Single and combined swaps in a nanobody against ribonuclease P protein

The target is the ribonuclease P protein component from the Parcubacteria group.

Target sequence: MLNAINRLTKKRDIQAVFKKGRWQDAPFLTIKFLLSQGHASRFCFSISNKVSKLAIKRNLIKRRLRHAIRELLPQIKIGYDVVAIVKPEIIKASYQEIEQALEQALRQAGLLSC

Starting nanobody, numbered sequentially along the chain: QVQLQESGGGLVQPGGSLRLSCAASGSILGFRLTGWYRQPPGKQREWVATIYTSGSTYYADSVKGRFAISRDNAKNTVYLQMNDLKPEDTAVYYCNALKSLSSSWGQGTQVTVSS

Modelled complex:
Amino acid sequence: MLNAINRLTKKRDIQAVFKKGRWQDAPFLTIKFLLSQGHASRFCFSISNKVSKLAIKRNLIKRRLRHAIRELLPQIKIGYDVVAIVKPEIIKASYQEIEQALEQALRQAGLLSC
Amino acid sequence: QVQLQESGGGLVQPGGSLRLSCAASGSILGFRLTGWYRQPPGKQREWVATIYTSGSTYYADSVKGRFAISRDNAKNTVYLQMNDLKPEDTAVYYCNALKSLSSSWGQGTQVTVSS
Repeated sequence: MLNAINRLTKKRDIQAVFKKGRWQDAPFLTIKFLLSQGHASRFCFSISNKVSKLAIKRNLIKRRLRHAIRELLPQIKIGYDVVAIVKPEIIKASYQEIEQALEQALRQAGLLSC
Repeated sequence: QVQLQESGGGLVQPGGSLRLSCAASGSILGFRLTGWYRQPPGKQREWVATIYTSGSTYYADSVKGRFAISRDNAKNTVYLQMNDLKPEDTAVYYCNALKSLSSSWGQGTQVTVSS
């Protein structure tokens, strides 16, 4: 489970990431990210009906992404607001493929310490 | 400890083809995924293609249908076949491999597409 301090929830903050943030493309997802005011890094997952019309499947995908972020947190730099925009291709991916794609996207974006 | 070395770049005319190779100094059987990235002149490095251990492949929209990633486990090599090359494909191409909790990058190979 992802702690509340790592959740990007405020509409204004999410809009700032879309308006001012940089982006990084990857399998299954695109991340948009913006350096914020030095607090813990925060994450929001955008999963549209184009990915799946079934809410139960969208919630499963979201749960897998939150778990992957939690596992990566020790390596993630502080102070970023991140929106992960999920692609339909994620439906056919294993959890391991999703985690690896997310890790590589964060690494390519420069958000991992190593 | 695995070292990666890209090769196969060069100068090619629009519409041409190149095959890039990414040779590993050790076994690629332990790689969880291998990807190709490129850095166009004056731009940030961008993702091109990925191949997973399962054999599944994925591509950036800009190269779908023109590029194909593959691997040869016996030769410890990953390939990027680039067809119908365009001037916007001009970049230094890098391979990257994820093994366990670390990744390795090659030194890059230049691809230049110009008439």

All structures and effects described here come from computation, and none has been measured experimentally.

1. R32K alters a CDR1 arginine that forms a salt bridge with target E99 and lies against Q100. Its predicted effect is favorable for binding, and the variant becomes the incumbent. The lysine keeps the positive charge and the Q100 contact but gives up the salt bridge, so the contacts do not explain the gain.

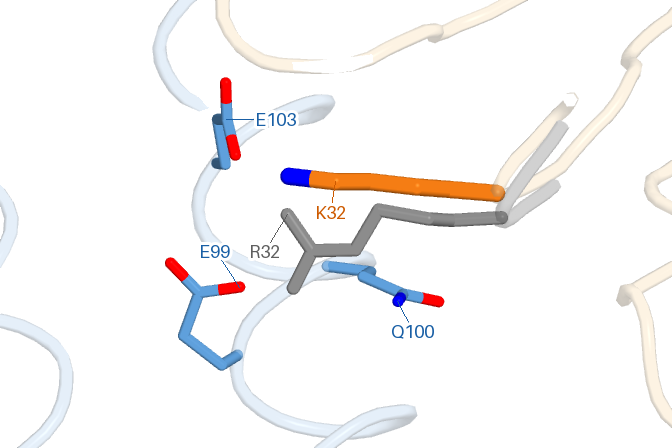
R32K beside target E99, Q100 and E103, with the old side chain gray, the new one orange and target residues blue. Throughout, dashed lines are the polar contacts of just the one model drawn; some don't hold up in repeat predictions, and the text doesn't count them.

2. T50M replaces a CDR2 threonine resting on target P27. Here the swap sharply lowers predicted binding. Methionine still meets P27 and binder Y58 gains a hydrogen bond to target E97, but binder Y52 leaves target F28. The longer side chain probably crowds its neighbors.

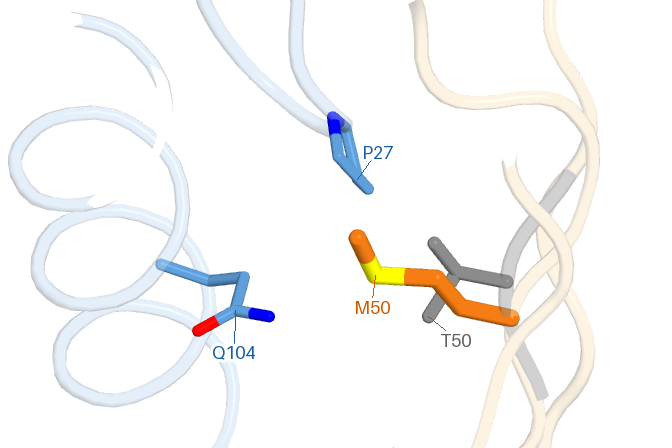
T50M with target P27 and Q104.

3. Y52I removes a CDR2 ring that packs against target F28 and E97 and hydrogen-bonds to the E97 backbone. The computed binding call is a large loss. Isoleucine touches only E97, the binder shifts, and its S54 loses a hydrogen bond to that glutamate. A short, branched side chain seems unable to span the site as the ring does.

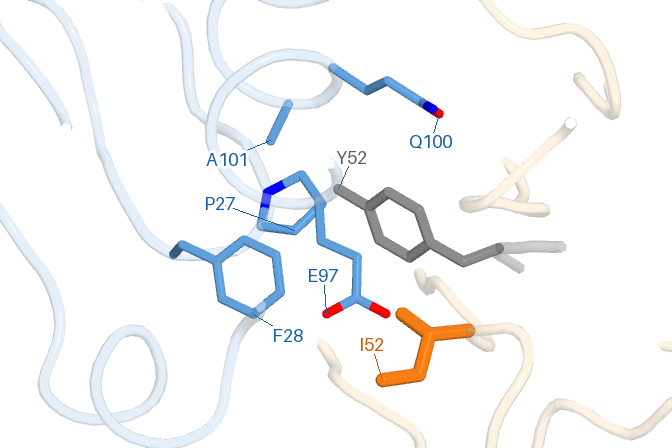
Y52I with target P27, F28, E97, Q100 and A101.

4. N96E puts a charge on a CDR3 residue that hydrogen-bonds to target Q104. This variant is predicted to be a weaker binder than the incumbent. The glutamate bonds to target Q108 instead. A neutral amide, able both to donate and to accept hydrogen bonds, may suit these glutamines better.

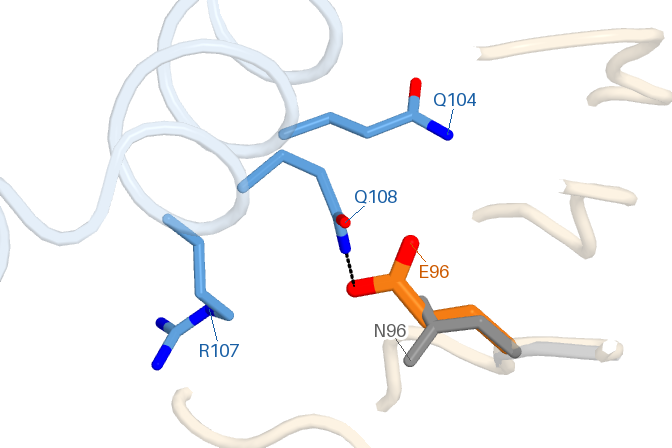
N96E with target Q104, R107 and Q108.

5. T50K changes the threonine that contacts target P27. Assuming the binder acquires it, the complex is expected to be far less stable. No reliable binding arrangement emerges. As with methionine, length is the likely problem, perhaps compounded by burying a charge.

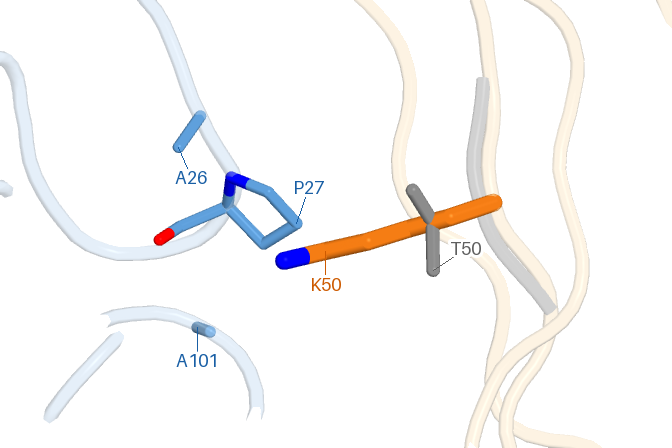
T50K laid onto the earlier design's pose, with target A26, P27 and A101.

6. K32Y+Y58F+L101Y alters the lysine on target Q100, a CDR2 tyrosine on target P27 and F28, and a CDR3 leucine whose backbone bonds to target R107. The predicted effect is strongly unfavorable for binding. The binder cannot be placed with confidence, and no single swap can be blamed.

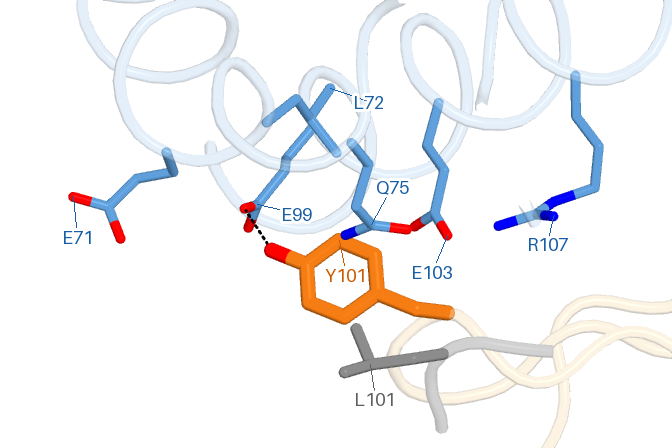
L101Y with target residues including E99, E103 and R107.

7. S103G trims a CDR3 serine that only grazes target R107. Here predicted binding rises, and the variant becomes the incumbent. The glycine makes no lasting contact, but binder Y52 and L98 now meet target Q100, and binder T50 replaces N96 in bonding to target Q104. Binder L33 and W105 lose their packing on target Q104 and Q108, respectively. Added flexibility may let the loop settle differently.

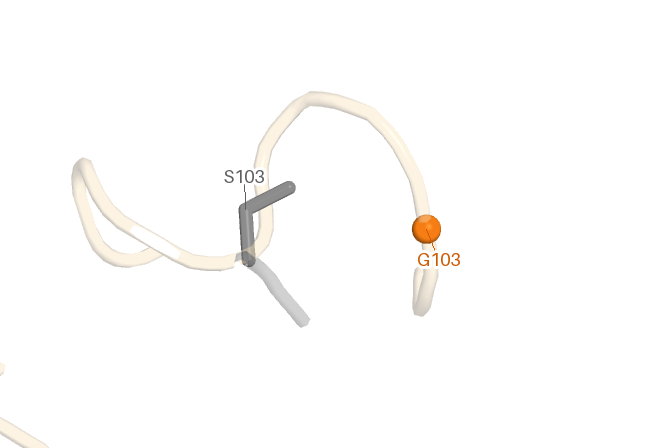
S103G, with the old binder laid onto the new pose and no target residue near enough to draw.

8. Y58R replaces the ring lying on target P27 and F28. The computed binding call is a large loss. The variant has no dependable pose. A flexible, charged side chain is probably a poor cover for this nonpolar loop.

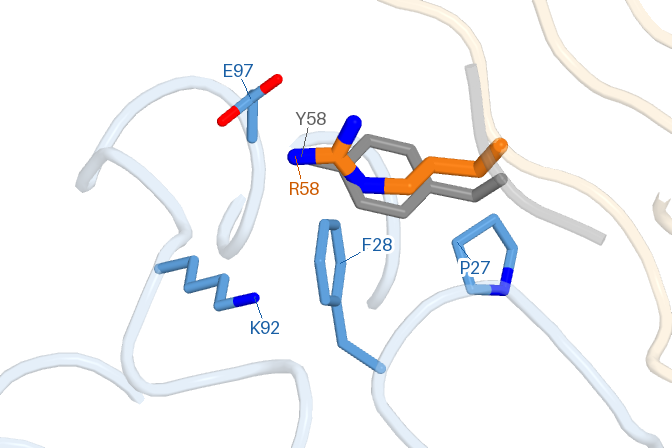
Y58R with target P27, F28, K92 and E97.

9. Y52I+S54N+S102N changes the tyrosine on target F28, E97 and Q100, along with serines that hydrogen-bond to target E97 and R107, respectively. This variant is predicted to bind much more weakly than the incumbent. Its placement on the target is unresolved. Y52I, costly alone in variant 3, is a plausible contributor.

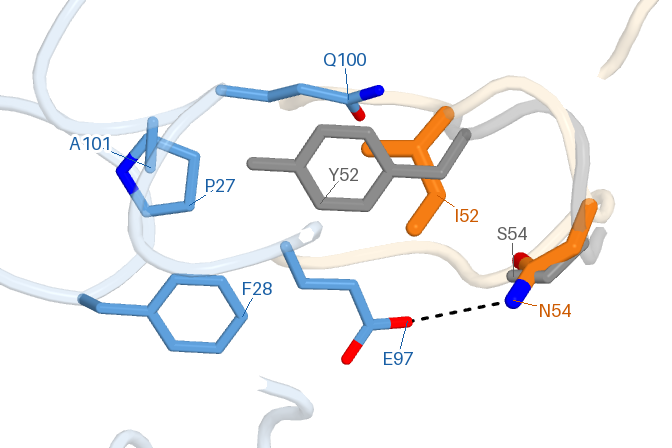
Y52I and S54N with target P27, F28, E97, Q100 and A101.

10. L98Y enlarges a CDR3 leucine seated against Q100, E103 and Q104 on a target helix. With this swap, the modelled complex is far less stable. Tyrosine keeps the E103 contact and bonds to the Q100 backbone, but leaves Q104, while binder K99 loses its salt bridge to E103. The ring appears to fit the helix surface less well than leucine.

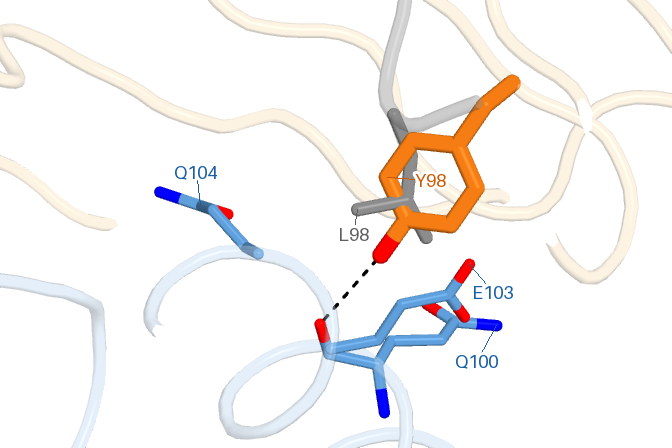
L98Y with target Q100, E103 and Q104.

11. T50Y+Y52F+S102Y alters the threonine contacting target P27 and Q104, the tyrosine on target F28, E97 and Q100, and the serine bonded to target R107. The predicted effect is strongly unfavorable for binding. Binder F52 retains the packing without the hydrogen bond, Y50 lies against P27 and Q104, and Y102 finds no steady partner. The salt bridge from binder K99 also goes. Bulk at position 50 is a suspect, though it is not isolated here.

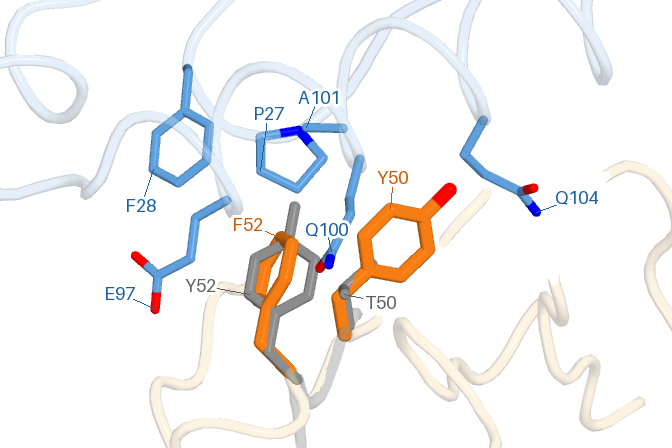
Y52F and T50Y with target P27, F28, E97, Q100, A101 and Q104.

12. Y52I+L98N+L101K replaces the ring on target F28, E97 and Q100, the leucine on target Q100, E103 and Q104, and the leucine on target Q104 and R107. Here the swaps lower predicted binding. The binder moves, its I52 reaching only E97, N98 skimming the helix and K101 bonding to R107 through its backbone. Reduced nonpolar packing is a likely cause, but the contacts do not show why the drop is milder than for Y52I alone.

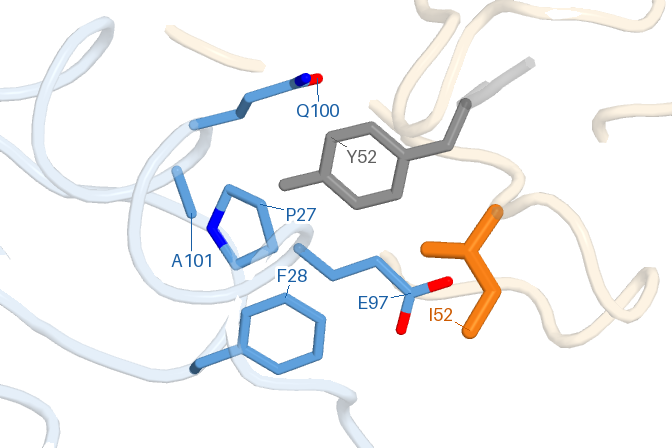
Y52I with target P27, F28, E97, Q100 and A101.

13. L98N, on its own, makes the residue against target Q100, E103 and Q104 polar. The computed binding call is a large loss. Asparagine merely brushes Q104, and binder T50 and S56 lose hydrogen bonds to target Q104 and E97, respectively. Together with L98Y, this suggests that both the shape and the nonpolar character of leucine matter, although the milder drop in variant 12 shows that context matters too.

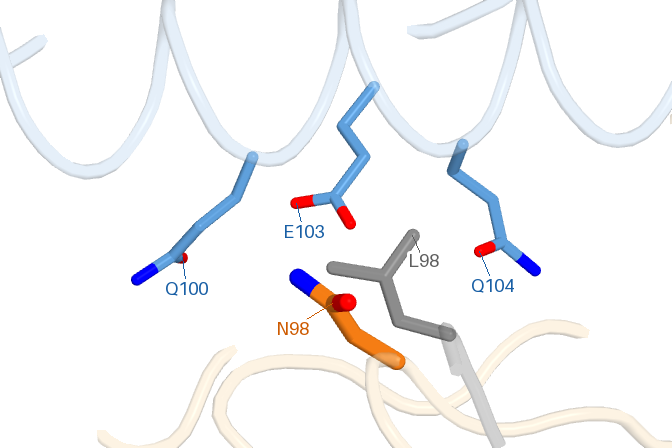
L98N with target Q100, E103 and Q104.

14. K99Y replaces a CDR3 lysine that pairs with target E103 while sitting near the like charge of target R107. This variant is predicted to bind more weakly than the incumbent. Tyrosine hardly reaches E103. Losing the salt bridge apparently outweighs any relief from repulsion.

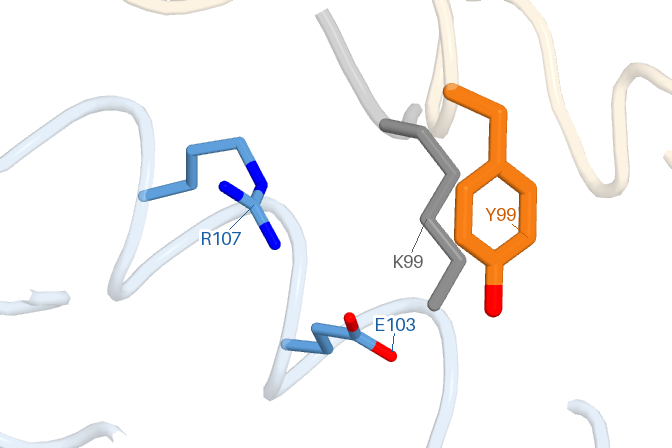
K99Y with target E103 and R107.

15. T50Y+Y52M+Y58F alters the CDR2 residues that share target P27 and F28 and hydrogen-bond to target Q104 and the E97 backbone. With these swaps, the complex is expected to be less stable. The pose shifts, and all three new side chains touch F28, with Y50 also bonding to E97. Binder S54 and S56 lose their bonds to E97, and binder K64 its salt bridge to target E89. The new packing seems not to repay these polar losses.

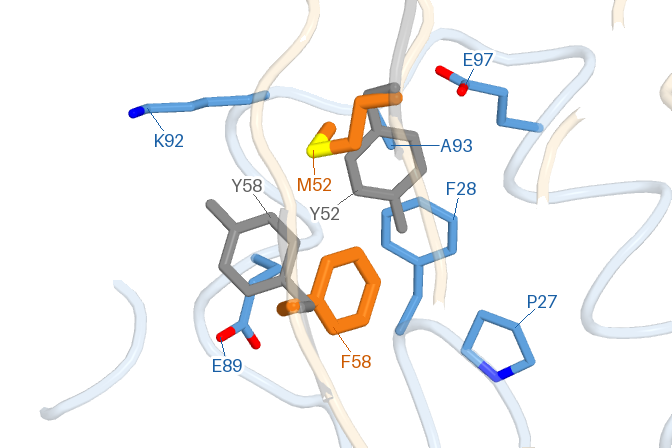
Y52M and Y58F, with the old binder laid onto the new pose, beside target residues including P27, F28, E89 and E97.

16. Y52D+K99R+S102L changes the tyrosine on target F28, E97 and Q100, the lysine paired with target E103, and the serine bonded to target R107. The predicted effect is strongly unfavorable for binding. No trustworthy pose is found. Aspartate would remove the ring and bring a negative charge near E97, a plausible but unisolated cause.

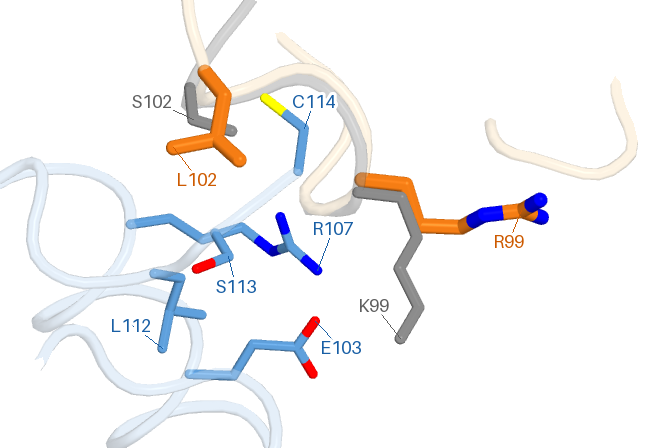
K99R and S102L laid onto the earlier design's pose, with target residues including E103 and R107.

17. S56I+Y58R+S102R replaces the serine bonded to target E97, the ring on target P27 and F28, and the serine bonded to target R107. Here predicted binding falls steeply. The binder's position is again uncertain. Y58R alone has the same result, so little can be learned about the other swaps.

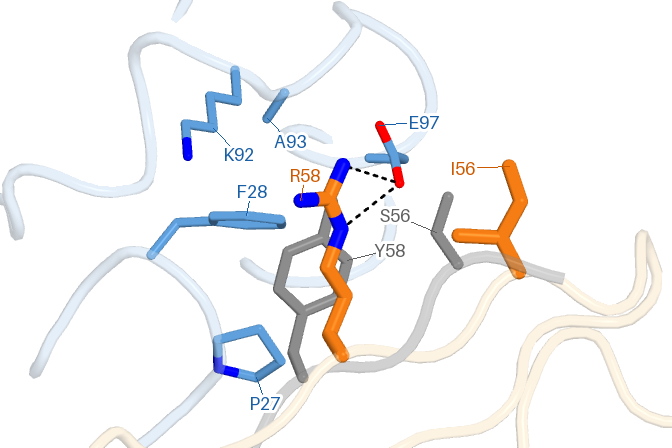
Y58R and S56I with target P27, F28, K92, A93 and E97.

18. Y52F+L101G+S102G trims the tyrosine on target F28, E97 and Q100, the leucine on target Q104 and R107, and the serine bonded to R107. The computed binding call is a gain, and the variant becomes the incumbent. Binder F52 stays on F28 and E97, while the glycines make little or no contact. Binder K32 gains a salt bridge to target E103, and binder L33 and Y37 engage Q104, although T50 and S54 lose hydrogen bonds. A more flexible CDR3 may permit this rearrangement, but no swap can be credited individually.

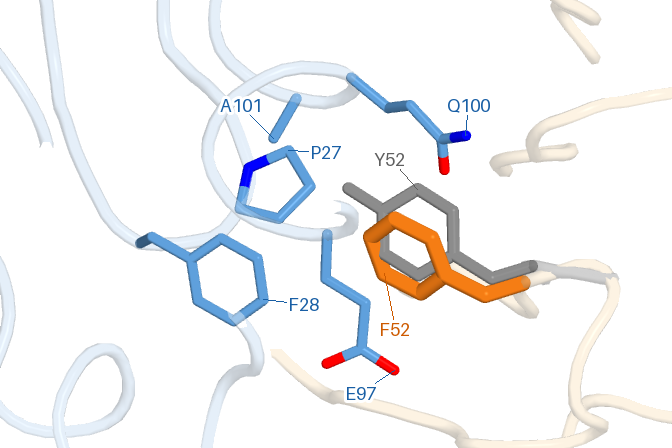
Y52F with target P27, F28, E97, Q100 and A101.

The best design overall carries R32K+Y52F+L101G+S102G+S103G. It is predicted to bind far better than the starting nanobody, with a confidently modelled interface.

Final sequence: QVQLQESGGGLVQPGGSLRLSCAASGSILGFKLTGWYRQPPGKQREWVATIFTSGSTYYADSVKGRFAISRDNAKNTVYLQMNDLKPEDTAVYYCNALKSGGGSWGQGTQVTVSS

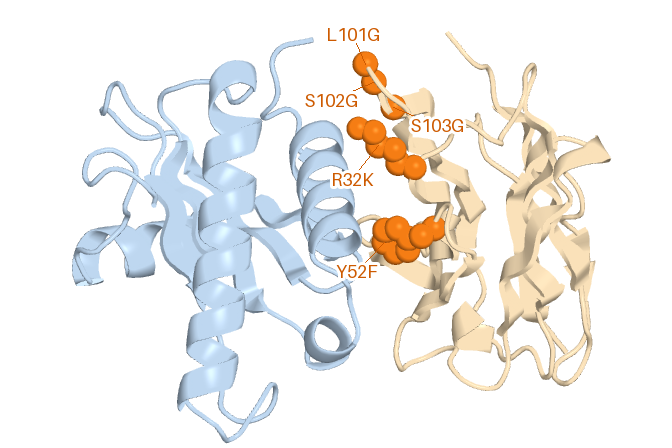
The whole final complex, with the target pale blue, the binder pale orange and side chains that differ from the start as orange spheres.

The predictions favor aromatic cover for the target's P27–F28 loop and nearby E97, supplied by tyrosine or phenylalanine at binder position 52 and tyrosine at 58, with a small threonine at 50. Framework W47 covers target D25 to P27, flanked by binder Q44 on target W23 and binder K64 paired with target E89.

Along the target helix, the favored design places leucines at binder positions 33 and 98 and a lysine at 32 near target E103, and keeps lysine at 99. Neutral hydrogen-bonding side chains suit the helix's polar residues, with binder S56 and Y58 meeting target E97, and binder Y37 and N96 meeting target Q104 and Q108. Binder positions 101 to 103 can be glycine, so their side-chain contacts with target R107 appear dispensable.

The predictions argue against long or bulky side chains at binder position 50, loss of the ring at 52 or 58, glutamate at 96, tyrosine or asparagine at 98, and tyrosine at 99.